# Nanobody design against an SOS response-associated peptidase from Hyphomicrobiales

Target sequence: MSAKVFQSDAPLDERRVIIRRHDGDVEMVELPWGLRLRDGGPGAVNVVRSEGRMFPSHRCLVPASEFRHKSFSFSLAIGDWFYFAGIWQPAIEGWPQAYAILTIEANADIAPFHDRQMAVLTRDQRMAWLDDLVPEEEILRPLPAGTFRVKRHAGTSAQPLLAV

Starting nanobody (VHH), numbered sequentially along the chain: EVQLVESGGGLVQPGGSLRLSCAASGRTSSTFYVGWYRQAPGKGRELVAGISIEIGTTGYADSVKGRFTISRDNAKNTLYLQMNSLRPEDTAVYYCAFVELRKGGKSGSEYTYWGQGTLVTVSS

Structure prediction before any mutation:
């Protein structure tokens, strides 16, 4: 039995199933979270700011039903699951294939807790992102106010993540 | 809740073939993807092959591409793994997995139902 939750401080290289276009085909694949920077810096990058950038290739979808920041979790108010917009990187010498999640300015539901969020796509936007069918600035945008529900968790590092 | 029963494992010589089956019972309408994982002695469990239910596409670990084929029979609610050109390094316990993306709650975004496992031994 396993349960995984996207957290802003989750360990790098945690593996997850993602959906990507690769060599003309759409495929599912399990990749570690965290890209190596091309300048050879010492760390890995699990999130990338999207504003003002283009992602013409190496796009992926990261399925999720919630994400967390500190003691709060966020999910769609309608109760459905969604995708994060992501990018992936082929293996380079000494570094495996990996993915990262794009970030955007927080929508109004999230803004009281943090000024950034992972870029959320609704399920009907999945192919528009994956296949580059619309400009980045049209699809990598905060969803309208009321889209997310916030839940406070009473968990600590010494206890299970349970509501109190 | 979902119950999974794997079958089809066994002893086979290198270069041989096996077909694994995974019969699912219970409610599977919330399943996001299905797949086969394997775990060799002393190693972690790894995804071997999977099918994304919503998108309808498949994926394979690099080590098995071209040799293994995942398929599904929706009428029988059964997942298959055809394994050809088997190698000693394919020796492992193979697990069927049905994965849900759970809405809200305390346990995270993925919840996986596992079968009991079926042993595949590739040895001369």
């Amino acid at each position: 039995m396993s349960a995984k939750v996207f957290q802003s401080d989750a360990p790098l290289d945690e593996r997850r199933v993602i959906i990507r276009r690769h060599d003309g085909d759409v495929e599912m694949v399990e990749l570690p979270w965290g890209l190596r920077l091309r300048d050879g810096g010492p760390g890995a990058v699990n999130v990338v700011r999207s504003e003002g950038r283009m992602f013409p290739s190496h796009r992926c979808l990261v399925p999720a039903s919630e994400f967390r920041h500190k003691s709060f979790s966020f999910s769609l108010a309608i109760g459905d699951w969604f995708y994060f917009a992501g990018i992936w990187q082929p293996a380079i010498e000494g570094w495996p294939q990996a993915y990262a999640i794009l970030t955007i300015e927080a929508n109004a539901d999230i803004a009281p807790f943090h000024d950034r969020q992972m870029a959320v796509l609704t399920r009907d936007q999945r192919m528009a992102w994956l296949d580059d069918l619309v400009p980045e600035e049209e699809i990598l945008r905060p969803l309208p106010a009321g889209t997310f529900r916030v839940k406070r968790h009473a968990g600590t590092s010494a206890q299970p993540l349970l509501a109190v | 809740e979902v119950q999974l029963v794997e079958s089809g494992g066994g002893l086979v010589q290198p270069g041989g073939s096996l077909r694994l089956s995974c019969a699912a019972s219970g409610r599977t309408s919330s399943t996001f993807y299905v797949g086969w994982y394997r775990q060799a002695p002393g190693k972690g469990r790894e995804l071997v092959a999977g099918i994304s239910i919503e998108i309808g596409t498949t994926g394979y670990a690099d080590s098995v591409k071209g040799r293994f084929t995942i398929s599904r029979d929706n009428a029988k609610n059964t997942l298959y793994l055809q394994m050809n050109s088997l190698r000693p390094e394919d020796t492992a316990v193979y697990y069927c997995a049905f994965v849900e993306l759970r809405k809200g709650g305390k346990s995270g975004s993925e919840y996986t139902y596992w079968g009991q496992g079926t042993l595949v031994t590739v040895s001369s």

All structures here are computed, and each effect comes from comparing predicted interfaces, not from measurement.

## Step 1: R to P at position 102

The binder's R102, in CDR3, hydrogen-bonded through its backbone to the target's S65. Proline was strongly disfavored by the calculation, and the complex could not be modelled reliably. Proline lacks an amide hydrogen and restricts the backbone, so it may have disrupted that bond or the loop's shape.

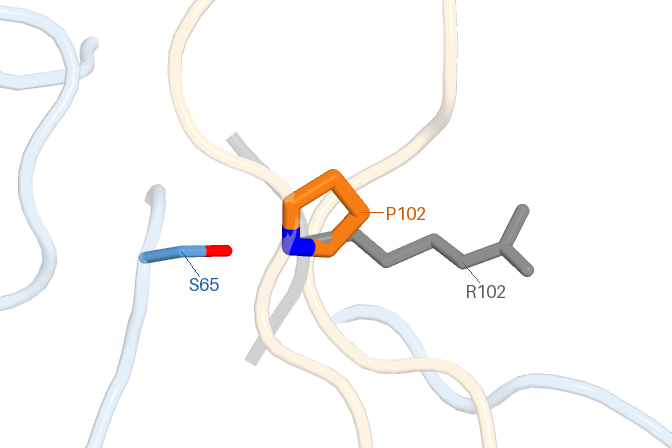
R to P at position 102 beside the target's S65, with the old side chain gray, the new one orange and target residues blue. Each close-up shows one of several predicted models, with close polar atoms joined by dashes; the text counts only contacts that most of the models share.

## Step 2: K to L at position 103 and S to Q at position 109

In CDR3, K103 only grazed the target's G79, while S109 hydrogen-bonded to the target's K4 and R16 and rested against A64 and S65. Predicted affinity decreased sharply, with no dependable placement of the binder. Glutamine may have been too long for the serine's niche, but the mutations were not tested separately.

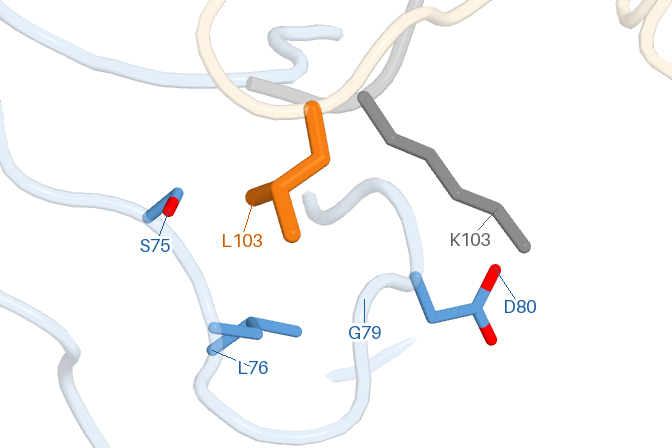
K to L at position 103, with the target's S75, L76, G79 and D80.

## Step 3: E to L at position 110

E110, also in CDR3, lay against the target's R16 and formed a salt bridge with it. The calculation heavily disfavored leucine and did not settle on a pose. Leucine cannot pair with a positive charge, which probably explains the loss. The starting design remained the incumbent.

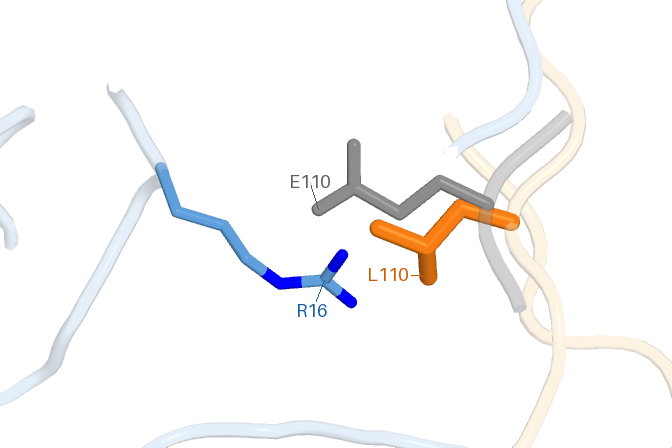
E to L at position 110, overlaid on the earlier pose beside the target's R16.

## Step 4: T to V at position 57

T57, in CDR2, touched V26 and E27 on a target strand and hydrogen-bonded to the V26 backbone. With valine, predicted affinity increased, and this design became the incumbent.

V57 gave up the hydrogen bond but kept touching both residues, and the binder's framework K65 gained a salt bridge with the target's E27. Valine is nearly threonine's shape with a methyl replacing the hydroxyl, so a nonpolar group of this size probably suited the surface around V26 better.

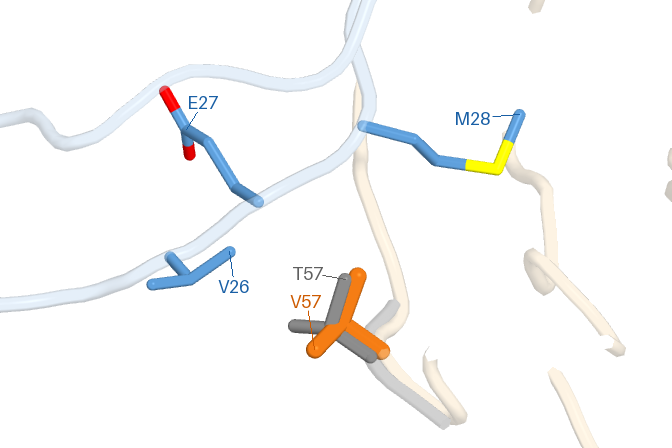
T to V at position 57, with the target's V26, E27 and M28.

## Step 5: V to I at position 57

The new V57 sat against the target's V26 and E27. Isoleucine was disfavored by a wide margin in the calculation, and the binding geometry became uncertain. Since it adds just one carbon, the site appears to have a tight size limit.

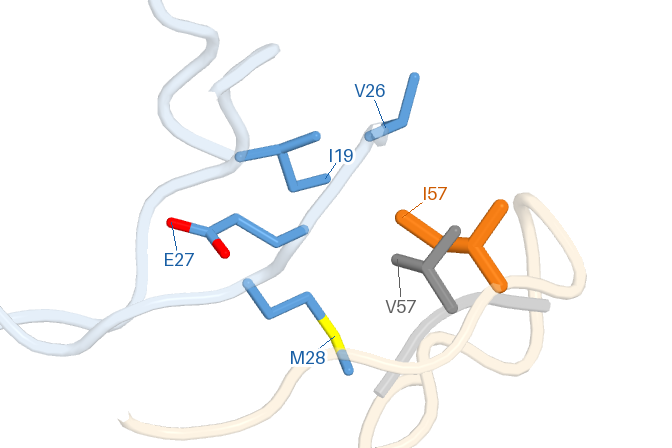
V to I at position 57, with the target's I19, V26, E27 and M28.

## Step 6: T to F at position 58

T58, in CDR2, shared a main-chain hydrogen bond with the target's M28. Phenylalanine left predicted affinity essentially unchanged and was not kept. The bond survived, although the binder's E54 lost touch with the target's R126. This position seemed to contribute through its backbone, leaving the ring little to add.

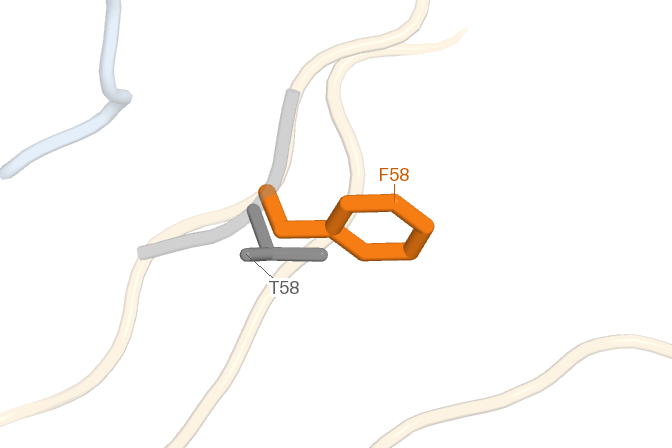
T to F at position 58, with no target residue close enough to be drawn.

## Step 7: G to P at position 108 and S to T at position 109

In the incumbent's CDR3, G108 brushed the target's A3, V5 and E66, while S109 hydrogen-bonded to the target's R16 and lay against A64 and S65. Together, the mutations caused a large decrease in predicted affinity.

Both new residues met the target only faintly, and the bond from position 109 to R16 disappeared. New contacts from the binder's K103 to the target's G79 and D80, and from the binder's Y111 to the target's A3, did not compensate. Either mutation could have distorted the loop.

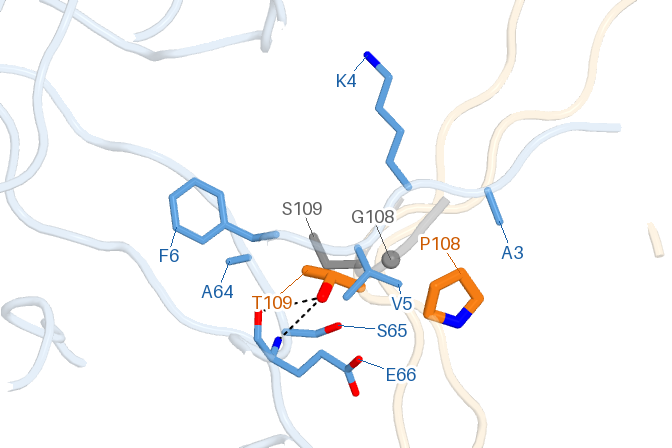
G to P at position 108 and S to T at position 109, with target residues including V5, A64, S65 and E66.

## Step 8: G to S at position 50

G50, in CDR2, made marginal contact with the target's M28. The calculation strongly disfavored serine and gave no trustworthy complex. Even a small polar side chain may have crowded the methionine, though the contacts alone do not account for so large an effect.

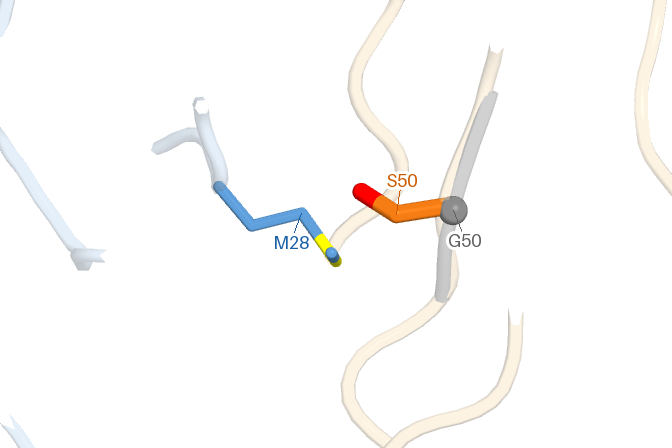
G to S at position 50, overlaid on the earlier pose beside the target's M28.

## Step 9: G to L at position 108

G108 lay just within reach of the target's A3, V5 and E66. Predicted affinity decreased steeply with leucine, and the binder's position was poorly defined. The loop may have needed glycine's small size or its access to unusual backbone angles.

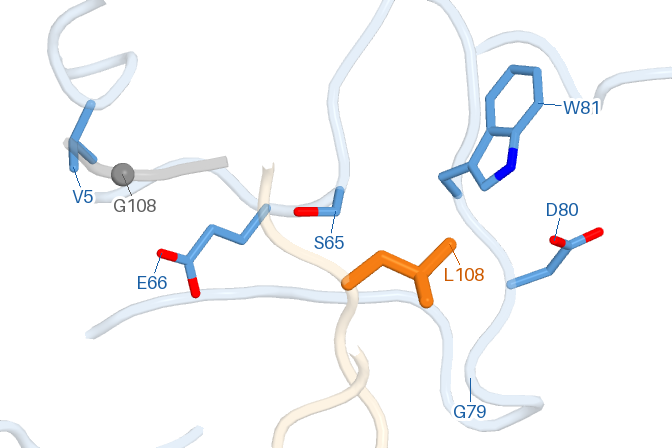
G to L at position 108, overlaid on the earlier pose near the target's V5, S65, E66 and W81.

## Step 10: G to W at position 108

The same glycine, still skimming the target's A3, V5 and E66, was replaced with a large aromatic residue. Tryptophan was heavily disfavored by the calculation and yielded no reliable pose. Taken with leucine, this suggests that sparse contacts around a glycine need not mean there is room to fill.

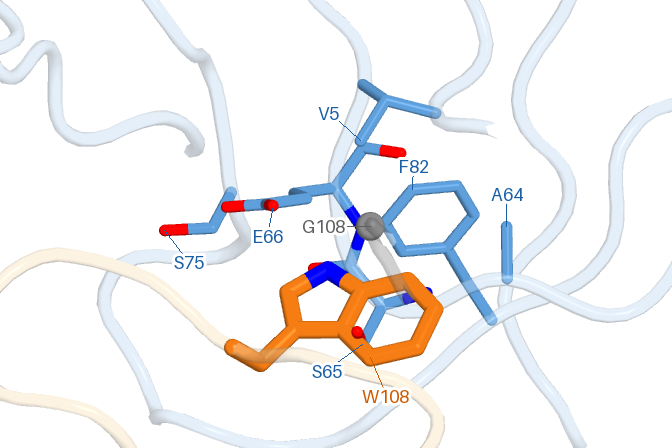
G to W at position 108, overlaid on the earlier pose near the target's V5, A64, S65 and E66.

## Step 11: S to V at position 52

S52, in CDR2, lightly touched the target's I19 and M28. Valine was favored by the calculation and joined V57 in the new incumbent.

V52 settled against M28, probably giving the methionine a better nonpolar partner than serine had been. The gain came even though the binder's F32 lost contact with the target's Y83, and the binder's E54 with the target's R126.

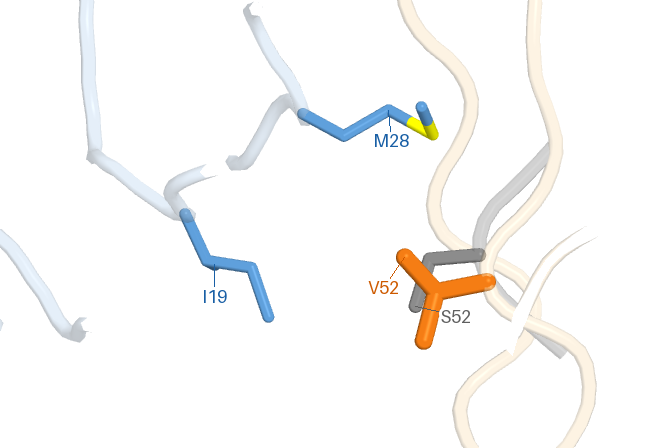
S to V at position 52, with the target's I19 and M28.

## Step 12: K to R at position 106 and S to V at position 107

Neither of these CDR3 residues had a consistent contact with the target. Predicted affinity increased, and both mutations were carried forward.

The binder shifted its pose. R106 formed a main-chain hydrogen bond with the target's R68 and also bonded to the backbone of the target's P160. V107 nestled against the target's W33, F84 and M118, while its backbone hydrogen-bonded to R16.

Elsewhere, the binder's G108 gained a main-chain bond with the target's E66, which the binder's K103 now touched too. Framework Y37 reached the target's E30, and the binder's S109 drew away from the target's S65. Covering a hydrophobic patch and anchoring a loose stretch of loop plausibly both helped, but neither mutation can be credited alone.

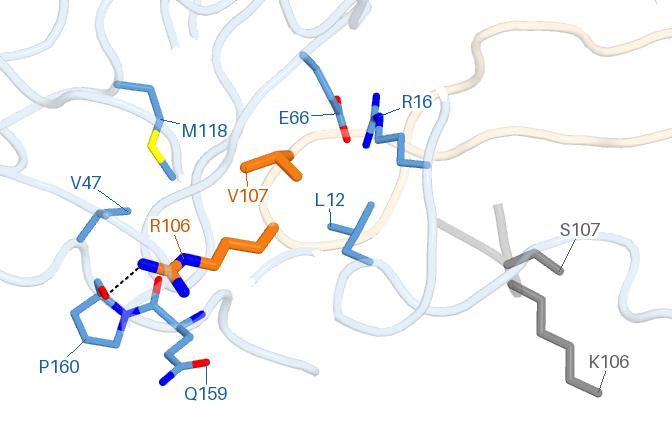
K to R at position 106 and S to V at position 107, with the old binder overlaid on the new pose near the target's R16, E66, M118 and P160.

## Step 13: I to L at position 55

I55, in CDR2, leaned on R126 in a target helix. The calculation had no real preference between the isomers, so the incumbent stayed. L55 kept that contact, while the binder's V107 gained one with the target's I101 and Y37 stopped pressing against the target's E30. Either branching pattern apparently suited the arginine.

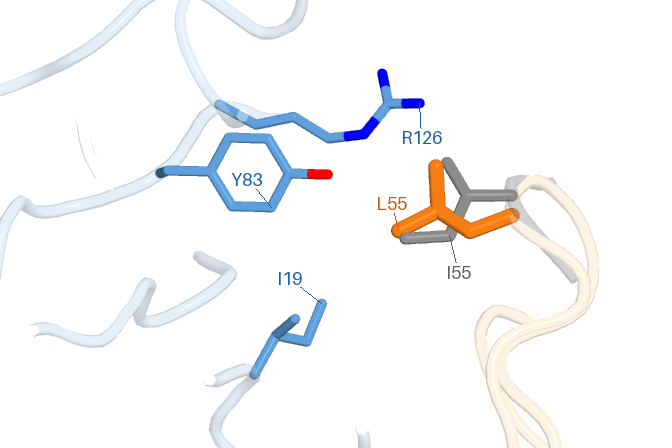
I to L at position 55, with the target's I19, Y83 and R126.

## Step 14: G to M at position 59

G59, in CDR2, was in slight contact with the target's M28. Methionine brought a large decrease in predicted affinity, and no convincing pose emerged. A long side chain may have obstructed the close approach that lets the binder's neighboring T58 bond to the target strand.

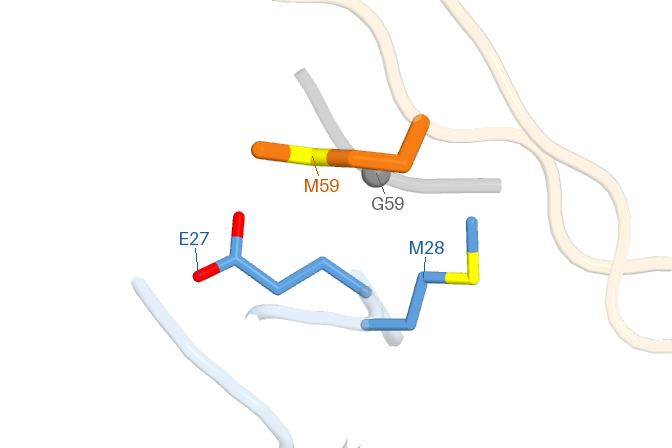
G to M at position 59, with the target's E27 and M28.

## Step 15: Y to R at position 33

The binder's Y33, in CDR1, covered the target's V17 and M28. Arginine was strongly disfavored by the calculation.

The pose moved, and R33 retained only V17. The binder's V57 also lost the target's M28, and Y37 lost its hydrogen bond and contact with the target's E30. The binder's V52 and I55 reached the target's I19, and E54 reached the target's W81, without making up the deficit. A charged chain was probably a poor substitute for an aromatic ring on this nonpolar surface.

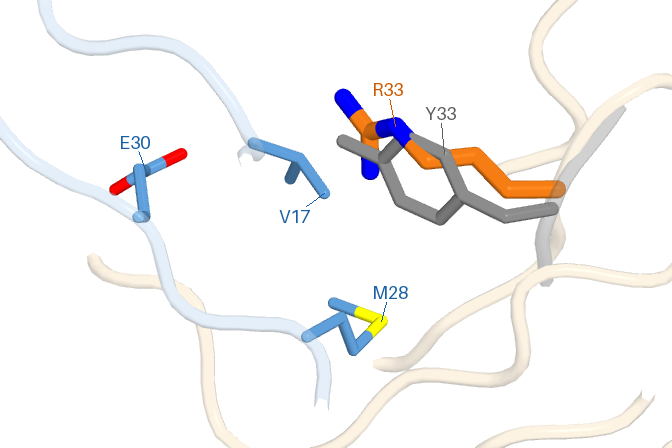
Y to R at position 33, with the target's V17, M28 and E30.

## Step 16: E to F at position 54 and V to R at position 57

In CDR2, E54 formed a salt bridge with the target's R123, and V57 touched the target's V26, E27 and M28. Predicted affinity decreased greatly, and the complex could not be placed with confidence. Phenylalanine removed a charge pair, and arginine put a long chain where even isoleucine had been disfavored. Either could be responsible.

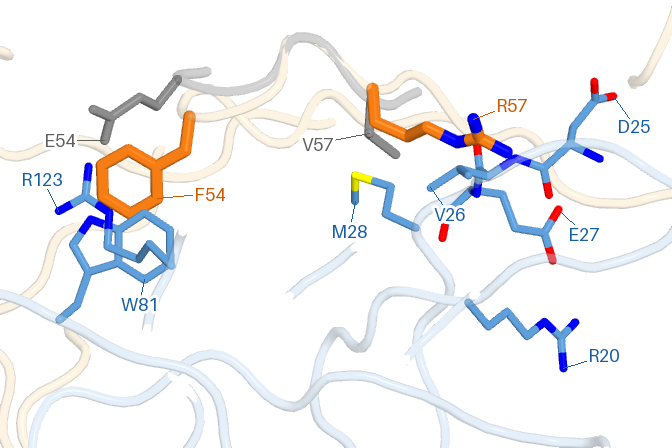
E to F at position 54 and V to R at position 57, overlaid on the earlier pose near the target's V26, E27, M28 and R123.

## The resulting design

The best design came from step 12 and carried S to V at position 52, T to V at position 57, K to R at position 106 and S to V at position 107. The calculation favored it strongly over the start and modelled its interface with confidence.

Final sequence: EVQLVESGGGLVQPGGSLRLSCAASGRTSSTFYVGWYRQAPGKGRELVAGIVIEIGVTGYADSVKGRFTISRDNAKNTLYLQMNSLRPEDTAVYYCAFVELRKGGRVGSEYTYWGQGTLVTVSS

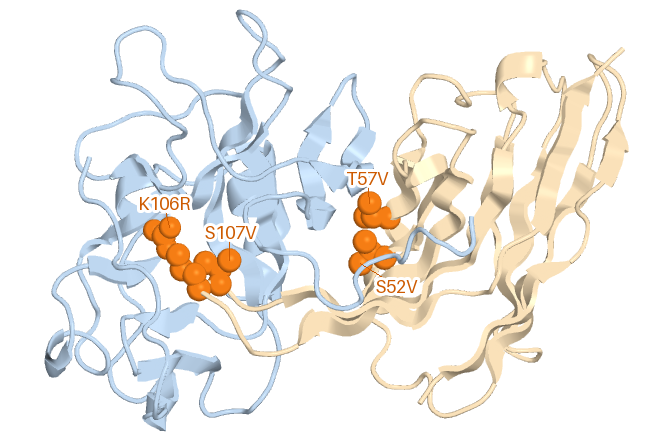
The whole final complex, with the target pale blue, the binder pale orange and side chains that differ from the start as orange spheres.

## What the predictions favor for this target

Around the target's V17, V26 and M28, the predictions favor closely fitted nonpolar groups: the binder's aromatic Y33 and valines at 52 and 57. Binder position 58 contributes a backbone bond and accepted threonine or phenylalanine. Isoleucine or leucine serves at 55, against the target's R126.

In CDR3, they favor R106 and V107 as a pair, with the valine against the target's W33, F84 and M118. The loop's backbone bonds to the target's R16, S65, E66 and R68 appear worth preserving. The binder's F32 and L101 cover the target's P63 and W81, though neither was varied.

Charge pairs link the binder's E54 to the target's R123 and the binder's K65 to the target's E27, but neither was tested alone. Glutamate was preferred to leucine at binder position 110. In the final model it touched the target's R16 and bonded to the V17 backbone, but no longer formed the salt bridge and sat near the like charge of the target's E30.

The predictions argue against replacing the binder's glycines at 50, 59 and 108, exceeding valine's size at 57, or introducing proline at 102 or arginine at 33. Changes at 109 also deserve caution, although they were only disfavored alongside other mutations.